The target is a Gnk2-homologous domain-containing protein from Asteraceae.

Target sequence: MTRWCYYRWQMVVVAFMFMVFLTTPVTSQPQTNILITACSQANHTNLQNFYANLNSTFQDVRTQLSNNNTYFATAEQTRNSEAVYVMGQCRNYMSTMDCVACFDFADRVIRVCAGANGGRVVLDGCFLSFLSC

Starting antibody Fv, with heavy (HC) and light (LC) chains each numbered sequentially: VH: EVQLVESGAEVKKPGSSVKVSCKASGGTFSDYEFSWVRQAPGQGLEWMGGIDLETDTTNYAQKFQGRVTITADRSTSTVYMELSGLRSEDTAVYYCARSSGPYSLLAYALWGRGTLVTVSS VL: QSVLTQPPSASGTPGQRVTISCSGSSSKGLSNFVYWYQQLPGTAPKLLIYRDNKRPSGVPDRFSGSKSGTSASLAISGLRSEDEADYYCATVDLNGLALVFGGGTKLTVL

Here is the predicted structure of the unmutated complex.
Amino acid sequence: MTRWCYYRWQMVVVAFMFMVFLTTPVTSQPQTNILITACSQANHTNLQNFYANLNSTFQDVRTQLSNNNTYFATAEQTRNSEAVYVMGQCRNYMSTMDCVACFDFADRVIRVCAGANGGRVVLDGCFLSFLSC
Amino acid sequence: EVQLVESGAEVKKPGSSVKVSCKASGGTFSDYEFSWVRQAPGQGLEWMGGIDLETDTTNYAQKFQGRVTITADRSTSTVYMELSGLRSEDTAVYYCARSSGPYSLLAYALWGRGTLVTVSS
Amino acid sequence: QSVLTQPPSASGTPGQRVTISCSGSSSKGLSNFVYWYQQLPGTAPKLLIYRDNKRPSGVPDRFSGSKSGTSASLAISGLRSEDEADYYCATVDLNGLALVFGGGTKLTVL
Repeated sequence: MTRWCYYRWQMVVVAFMFMVFLTTPVTSQPQTNILITACSQANHTNLQNFYANLNSTFQDVRTQLSNNNTYFATAEQTRNSEAVYVMGQCRNYMSTMDCVACFDFADRVIRVCAGANGGRVVLDGCFLSFLSC
Repeated sequence: EVQLVESGAEVKKPGSSVKVSCKASGGTFSDYEFSWVRQAPGQGLEWMGGIDLETDTTNYAQKFQGRVTITADRSTSTVYMELSGLRSEDTAVYYCARSSGPYSLLAYALWGRGTLVTVSS
Repeated sequence: QSVLTQPPSASGTPGQRVTISCSGSSSKGLSNFVYWYQQLPGTAPKLLIYRDNKRPSGVPDRFSGSKSGTSASLAISGLRSEDEADYYCATVDLNGLALVFGGGTKLTVL
């Protein structure tokens, strides 16, 4: 695990958030229209531990977004040198129910990345990103 | 060794329904997406739909929406596909397929042998 | 819905390199991931390439995938008689998280 990987992830996430949320139209609904789906070119080498860490971090983000007045959540799992960093964000005008529904759809879409060590999905209502180092 | 074992061949009359089973042996069942792909004689592959057992969600190809239902029984590690309103053009081999891993949506690395369904009057 | 177009047939001789193309017919082209399946006569399909250019474990490196803009290609180098099969490309249709197959290409090894 390297701190450079973590800082790179943070810089990409912050820049991407500003680009997307500043440049896309604000809509009230529906909020699951797919704008961007991207997967890293590199695959993770230890898929069992990687998938376990993804599952736990995605569950953590989902739980945070299930709280009222929470529109941004991050989670990490560094177990076994299989570090995974996850970020989820909803538009701040969404109900908790709509935010979680958007996250659940983004979670399904991002699974097309199939073992890639990074991915991101941008929907018109929410954003989901992960990176593993 | 993980295998997908499908039910046997069936002959059906137009207007009836067919339900094909696909039993997964070995390995974890609930972490995977399963799908059904059919192939009419001499024709290409046609994706019908799938079920993601981790999220309990189903997706169907638009062509089959309203006629196909995909379900699962976790206690028997079995996925089912039911197709209603059968027509002669539904005569095909029906394959079940499973994703290669828990986060490998739509990438089908494991396949059953196929079940021939013949629709004739 | 996306429609994928493949040539209905291709051929080559042993040792040759053969490519099989796959193109989208909509204005979107092939903006989403492409998958390749091999189907030997009388058998179930086999996943050959996923996410444009990745090989599952057990697929020889003489099979390769690529994608450029609106089209994708499967290349088979060092062609062998056992490569005679039908080859299908597939892509994700984002409107329903559905897989769409191309019409298939019958590869004949002369």

All structures and binding outcomes here are computed predictions rather than measurements.

According to the prediction, HC P102D makes the binder far worse at holding the target. In the starting design, this CDR-H3 proline rests against target Tyr51 and makes a backbone hydrogen bond to target Arg111. The variant has no reliable bound pose, plausibly because aspartate puts a charge against an aromatic surface and loosens the loop.

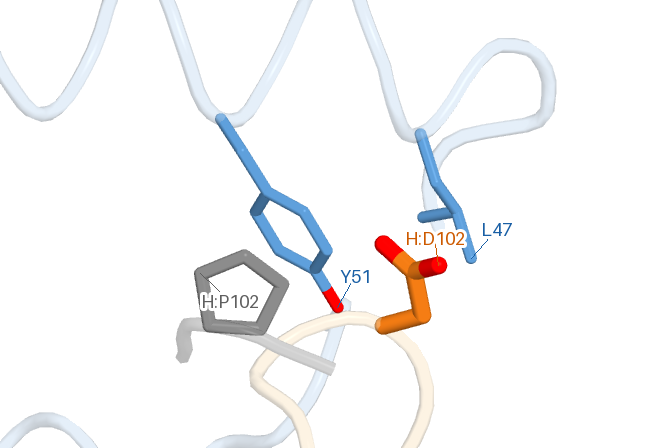
HC P102D overlaid on the parent pose, with the old side chain gray, the new one orange and target Leu47 and Tyr51 blue. Throughout, dashed lines are the polar contacts of just the one model drawn; only those that persist from model to model count as bonds in the text.

HC A107L strengthens predicted binding. The CDR-H3 alanine has no steady contact, whereas leucine just reaches target Ala114, perhaps filling spare space. Other contacts shift, and HC Asp52 gains a salt bridge to target Arg108. This variant becomes the parent sequence, on which further changes are made.

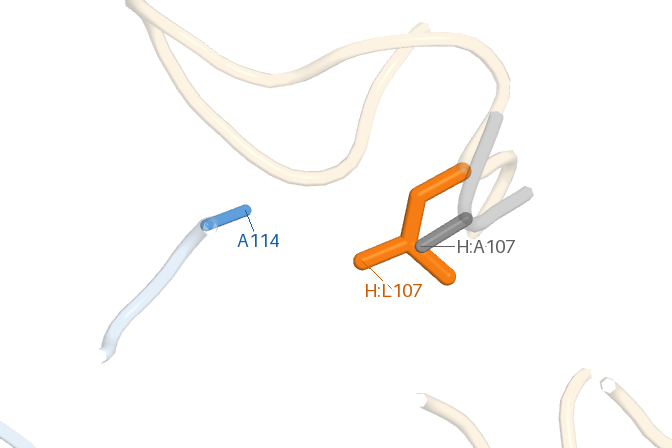
HC A107L beside target Ala114.

When HC G101R and LC Y50K are tried together, binding drops sharply, per the model. HC Gly101 has no steady partner in the parent sequence, while framework residue LC Tyr50 hydrogen-bonds to target Asn43. The variant cannot be placed with confidence, and either new positive charge could be responsible.

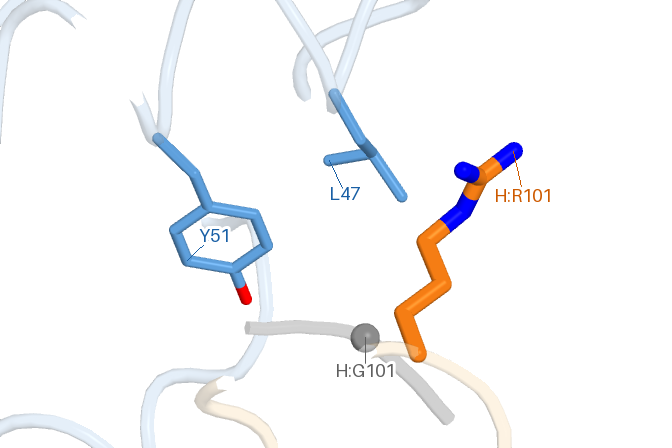
HC G101R near target Leu47 and Tyr51.

With HC D52N, LC Y50I and LC R51V in place, predicted binding falls steeply. The original side chains supply the salt bridge to target Arg108 and hydrogen bonds to target Asn43, and LC Arg51 also bonds to the backbone of target Ala114. Removing these polar links together may explain why no convincing complex emerges.

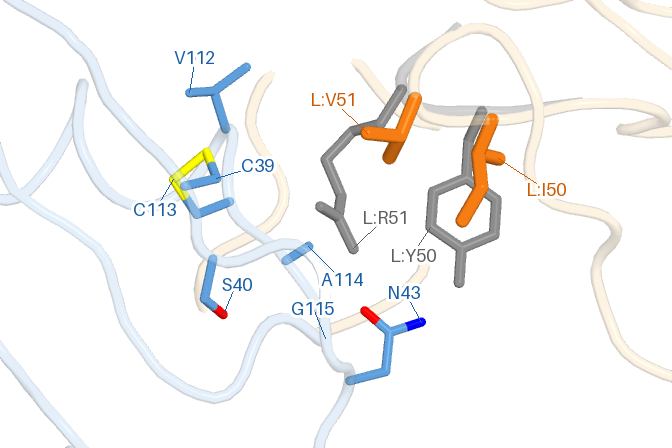
LC R51V and Y50I overlaid on the parent pose, near target Asn43, Cys113 and Ala114.

The prediction finds that LC Y50F with LC N95R makes the binder no better or worse at holding the target. Phenylalanine lacks the hydroxyl that bonds to target Asn43 and only grazes that residue, while the CDR-L3 arginine gives up faint contacts with target Ile34 and Phe105. The hydrogen bond seems dispensable, at least with the ring retained. Neither change is kept.

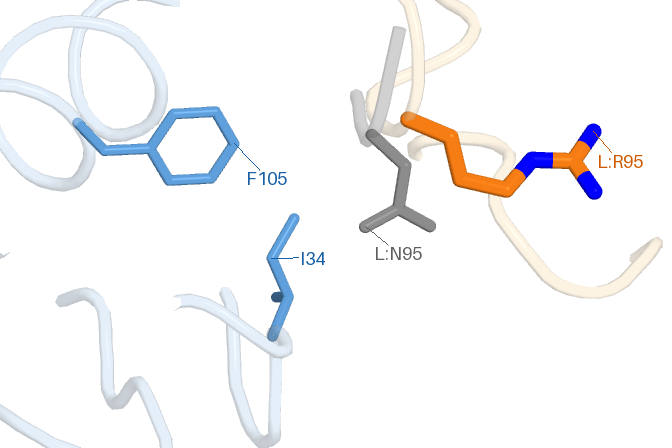
LC N95R near target Ile34 and Phe105.

LC F33R leaves modelled binding essentially unchanged. Like the CDR-L1 phenylalanine it replaces, arginine lies against target Cys39 and Val112, and it adds hydrogen bonds to target Thr37. The cost of partly burying a charge, or the loss of some CDR-L3 packing, may offset those bonds. The parent sequence stays.

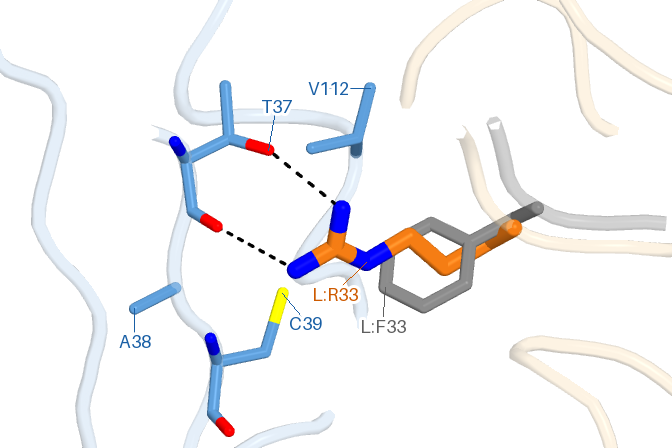
LC F33R with target Thr37, Cys39 and Val112.

On combining HC N59D, HC L105E and LC Y50L, binding drops greatly, per the model. In the parent sequence, HC Leu105 nestles among target Arg108, Val109, Arg111 and Val112, HC Asn59 brushes target Arg108, and LC Tyr50 bonds to target Asn43. No dependable pose remains. Glutamate may suit the valine-lined patch poorly despite the nearby arginines, although its effect is not isolated.

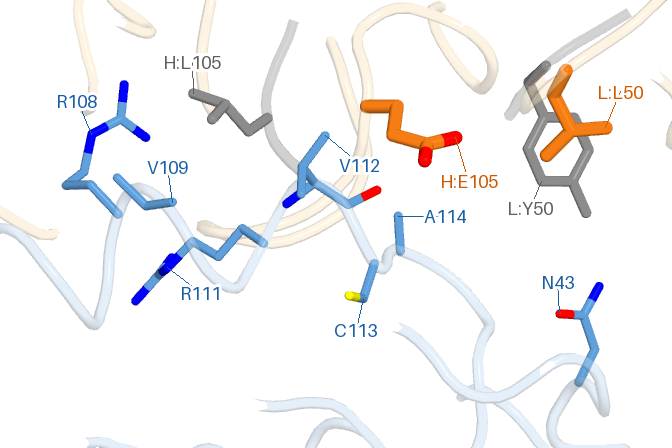
HC L105E and LC Y50L overlaid on the parent pose, near target Asn43, Arg108, Val109, Arg111 and Val112.

With HC L105Y and LC N95Y in place, computed binding falls far below that of the parent sequence. Bulky rings replace the leucine seated on the target helix and an asparagine that skims target Ile34 and Phe105, and the binder's placement becomes uncertain. Crowding at HC position 105 is a reasonable suspect, but the LC change may contribute.

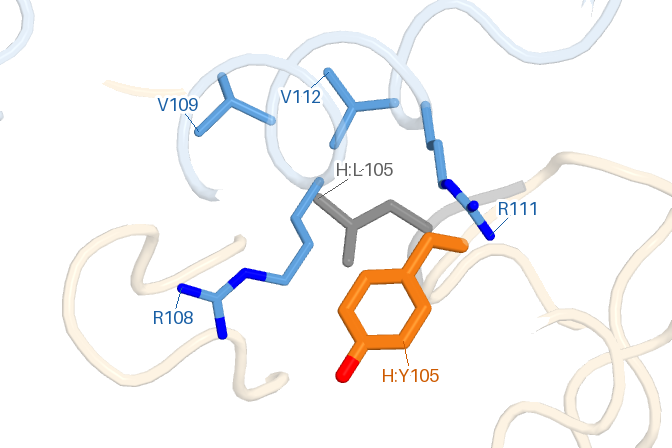
HC L105Y with target Arg108, Val109, Arg111 and Val112.

According to the prediction, HC T55S with HC G101Y makes the binder better at holding the target. Neither original residue has a steady contact. The serine only grazes target Arg108, but the tyrosine spreads across target Leu47, Tyr51, Ala114 and Gly115. Covering this largely nonpolar surface may help, though the changes are not tested separately. Both enter the parent sequence.

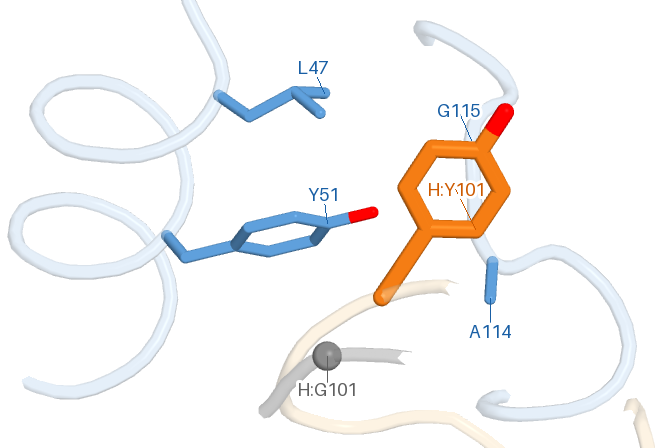
HC G101Y with target Leu47, Tyr51, Ala114 and Gly115.

HC Y101R greatly weakens predicted binding. Arginine still meets target Leu47 and Tyr51 but loses target Ala114 and Gly115, and the salt bridge from HC Glu54 to target Arg111 disappears. This single change suggests that the site prefers a broad, neutral ring to a flexible cation. The tyrosine stays.

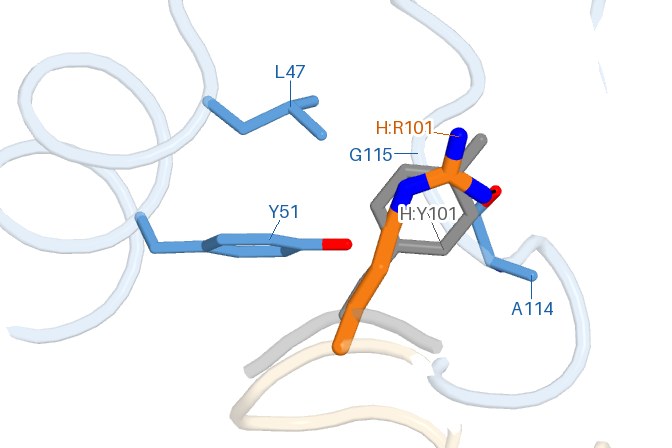
HC Y101R with target Leu47, Tyr51, Ala114 and Gly115.

When HC Y103V, LC R51G and LC L94F are tried, binding drops steeply, per the model. In the parent sequence, HC Tyr103 lies along target Tyr51, Asn55 and Arg111, LC Arg51 bonds to target Asn43 and Ala114, and LC Leu94 meets target Thr37, Val109 and Val112. The variant yields no trustworthy pose, which could reflect the shortened side chains, the bulkier phenylalanine or both.

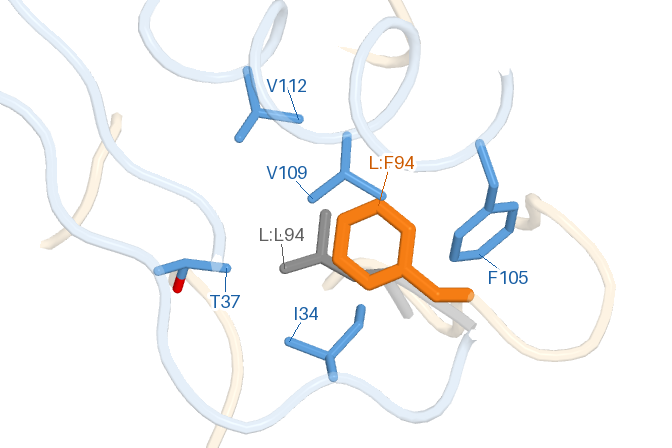
LC L94F near target Ile34, Thr37, Val109 and Val112.

With HC A109G and LC G96L in place, predicted binding rises. Neither position touches the target steadily before or after, so direct contacts do not explain the gain. The effect may be indirect, since HC Tyr103 trades packing against target Asn55 for target Leu54 and Phe58 and a hydrogen bond to target Asp107. Both changes are carried forward.

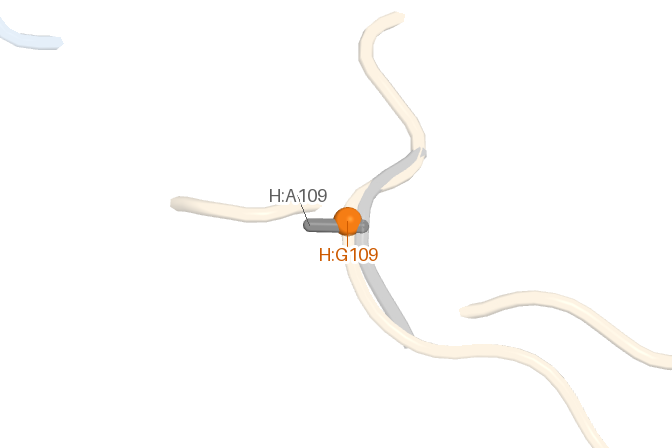
HC A109G, with no target residue close enough to show.

The model predicts that LC S31W, Y35D and R51V together make the binder much worse at holding the target. LC Ser31 has no steady contact and LC Tyr35 only brushes target Val112, whereas valine cannot reproduce the hydrogen bonds of LC Arg51. As with the other variants lacking that arginine, no reliable pose is found, though each also carries other changes.

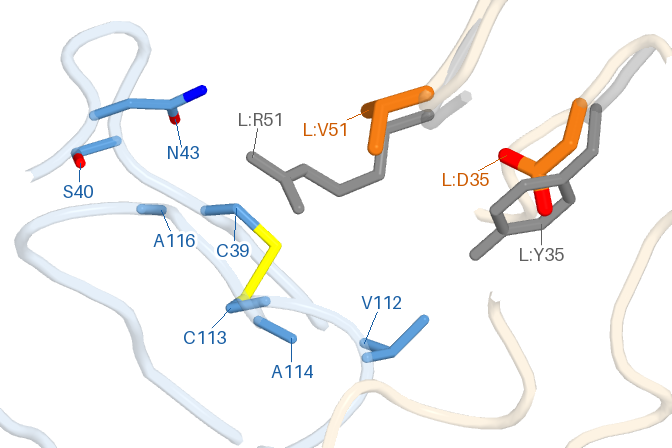
LC R51V and Y35D overlaid on the parent pose, near target Asn43, Val112 and Ala114.

The combination of HC E54S, HC T58I and LC F33N strengthens predicted binding. The serine gives up the salt bridge to target Arg111, and HC position 58 remains without a steady contact. LC Asn33 exchanges packing against target Cys39 and Val112 for a hydrogen bond to the latter's backbone. Elsewhere, HC Thr57, Tyr101 and Pro102 gain contact with target Arg108, His44 and Leu47, respectively, which may help outweigh the losses. All three changes are kept.

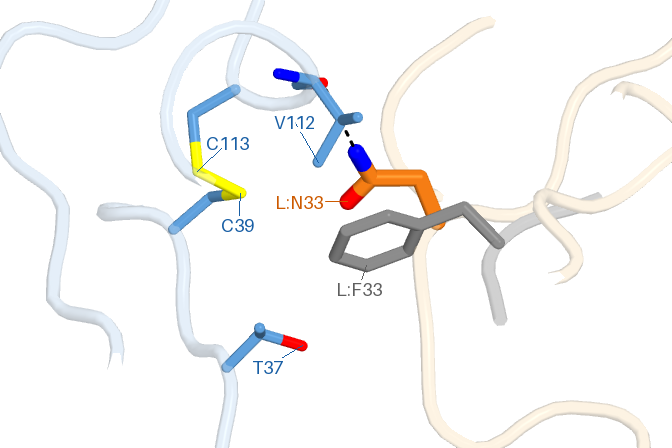
LC F33N with target Thr37, Cys39, Val112 and Cys113.

The best design carries HC E54S, T55S, T58I, G101Y, A107L and A109G with LC F33N and G96L. It has a confidently modelled interface and is predicted to bind far better than the starting design.

Final sequence: VH: EVQLVESGAEVKKPGSSVKVSCKASGGTFSDYEFSWVRQAPGQGLEWMGGIDLSSDTINYAQKFQGRVTITADRSTSTVYMELSGLRSEDTAVYYCARSSYPYSLLLYGLWGRGTLVTVSS VL: QSVLTQPPSASGTPGQRVTISCSGSSSKGLSNNVYWYQQLPGTAPKLLIYRDNKRPSGVPDRFSGSKSGTSASLAISGLRSEDEADYYCATVDLNLLALVFGGGTKLTVL

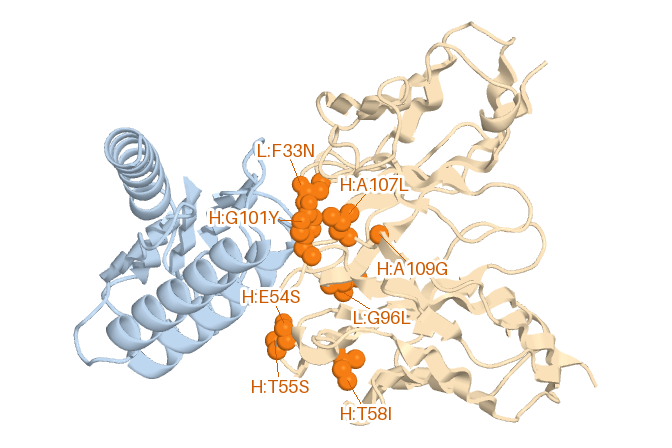
The final complex, with the target pale blue, the binder pale orange and side chains that differ from the start as orange spheres.

Against this target, the predictions favor an uncharged, largely hydrophobic CDR-H3 tip. HC Tyr101, Pro102 and Tyr103 cover the helix around target Tyr51, HC Ser104 hydrogen-bonds to that tyrosine, HC Leu105 pairs backbones with target Arg111, and HC Leu107 meets target Ala114. The target loop from Ser40 to Asn43 takes hydrogen-bonding partners, notably LC Arg51 and Lys54, while LC Leu94 and Leu97 add nonpolar packing near target Val112 and Val109. LC position 50 accepts tyrosine or phenylalanine, LC position 33 tolerates polar residues, and a salt bridge to target Arg111 appears optional.

The predictions disfavor arginine at HC position 101 and aspartate at HC position 102. On the weaker evidence of combined changes, they also disfavor charge or extra bulk at HC position 105, loss of the rings at HC position 103 and LC position 50, and removal of LC Arg51.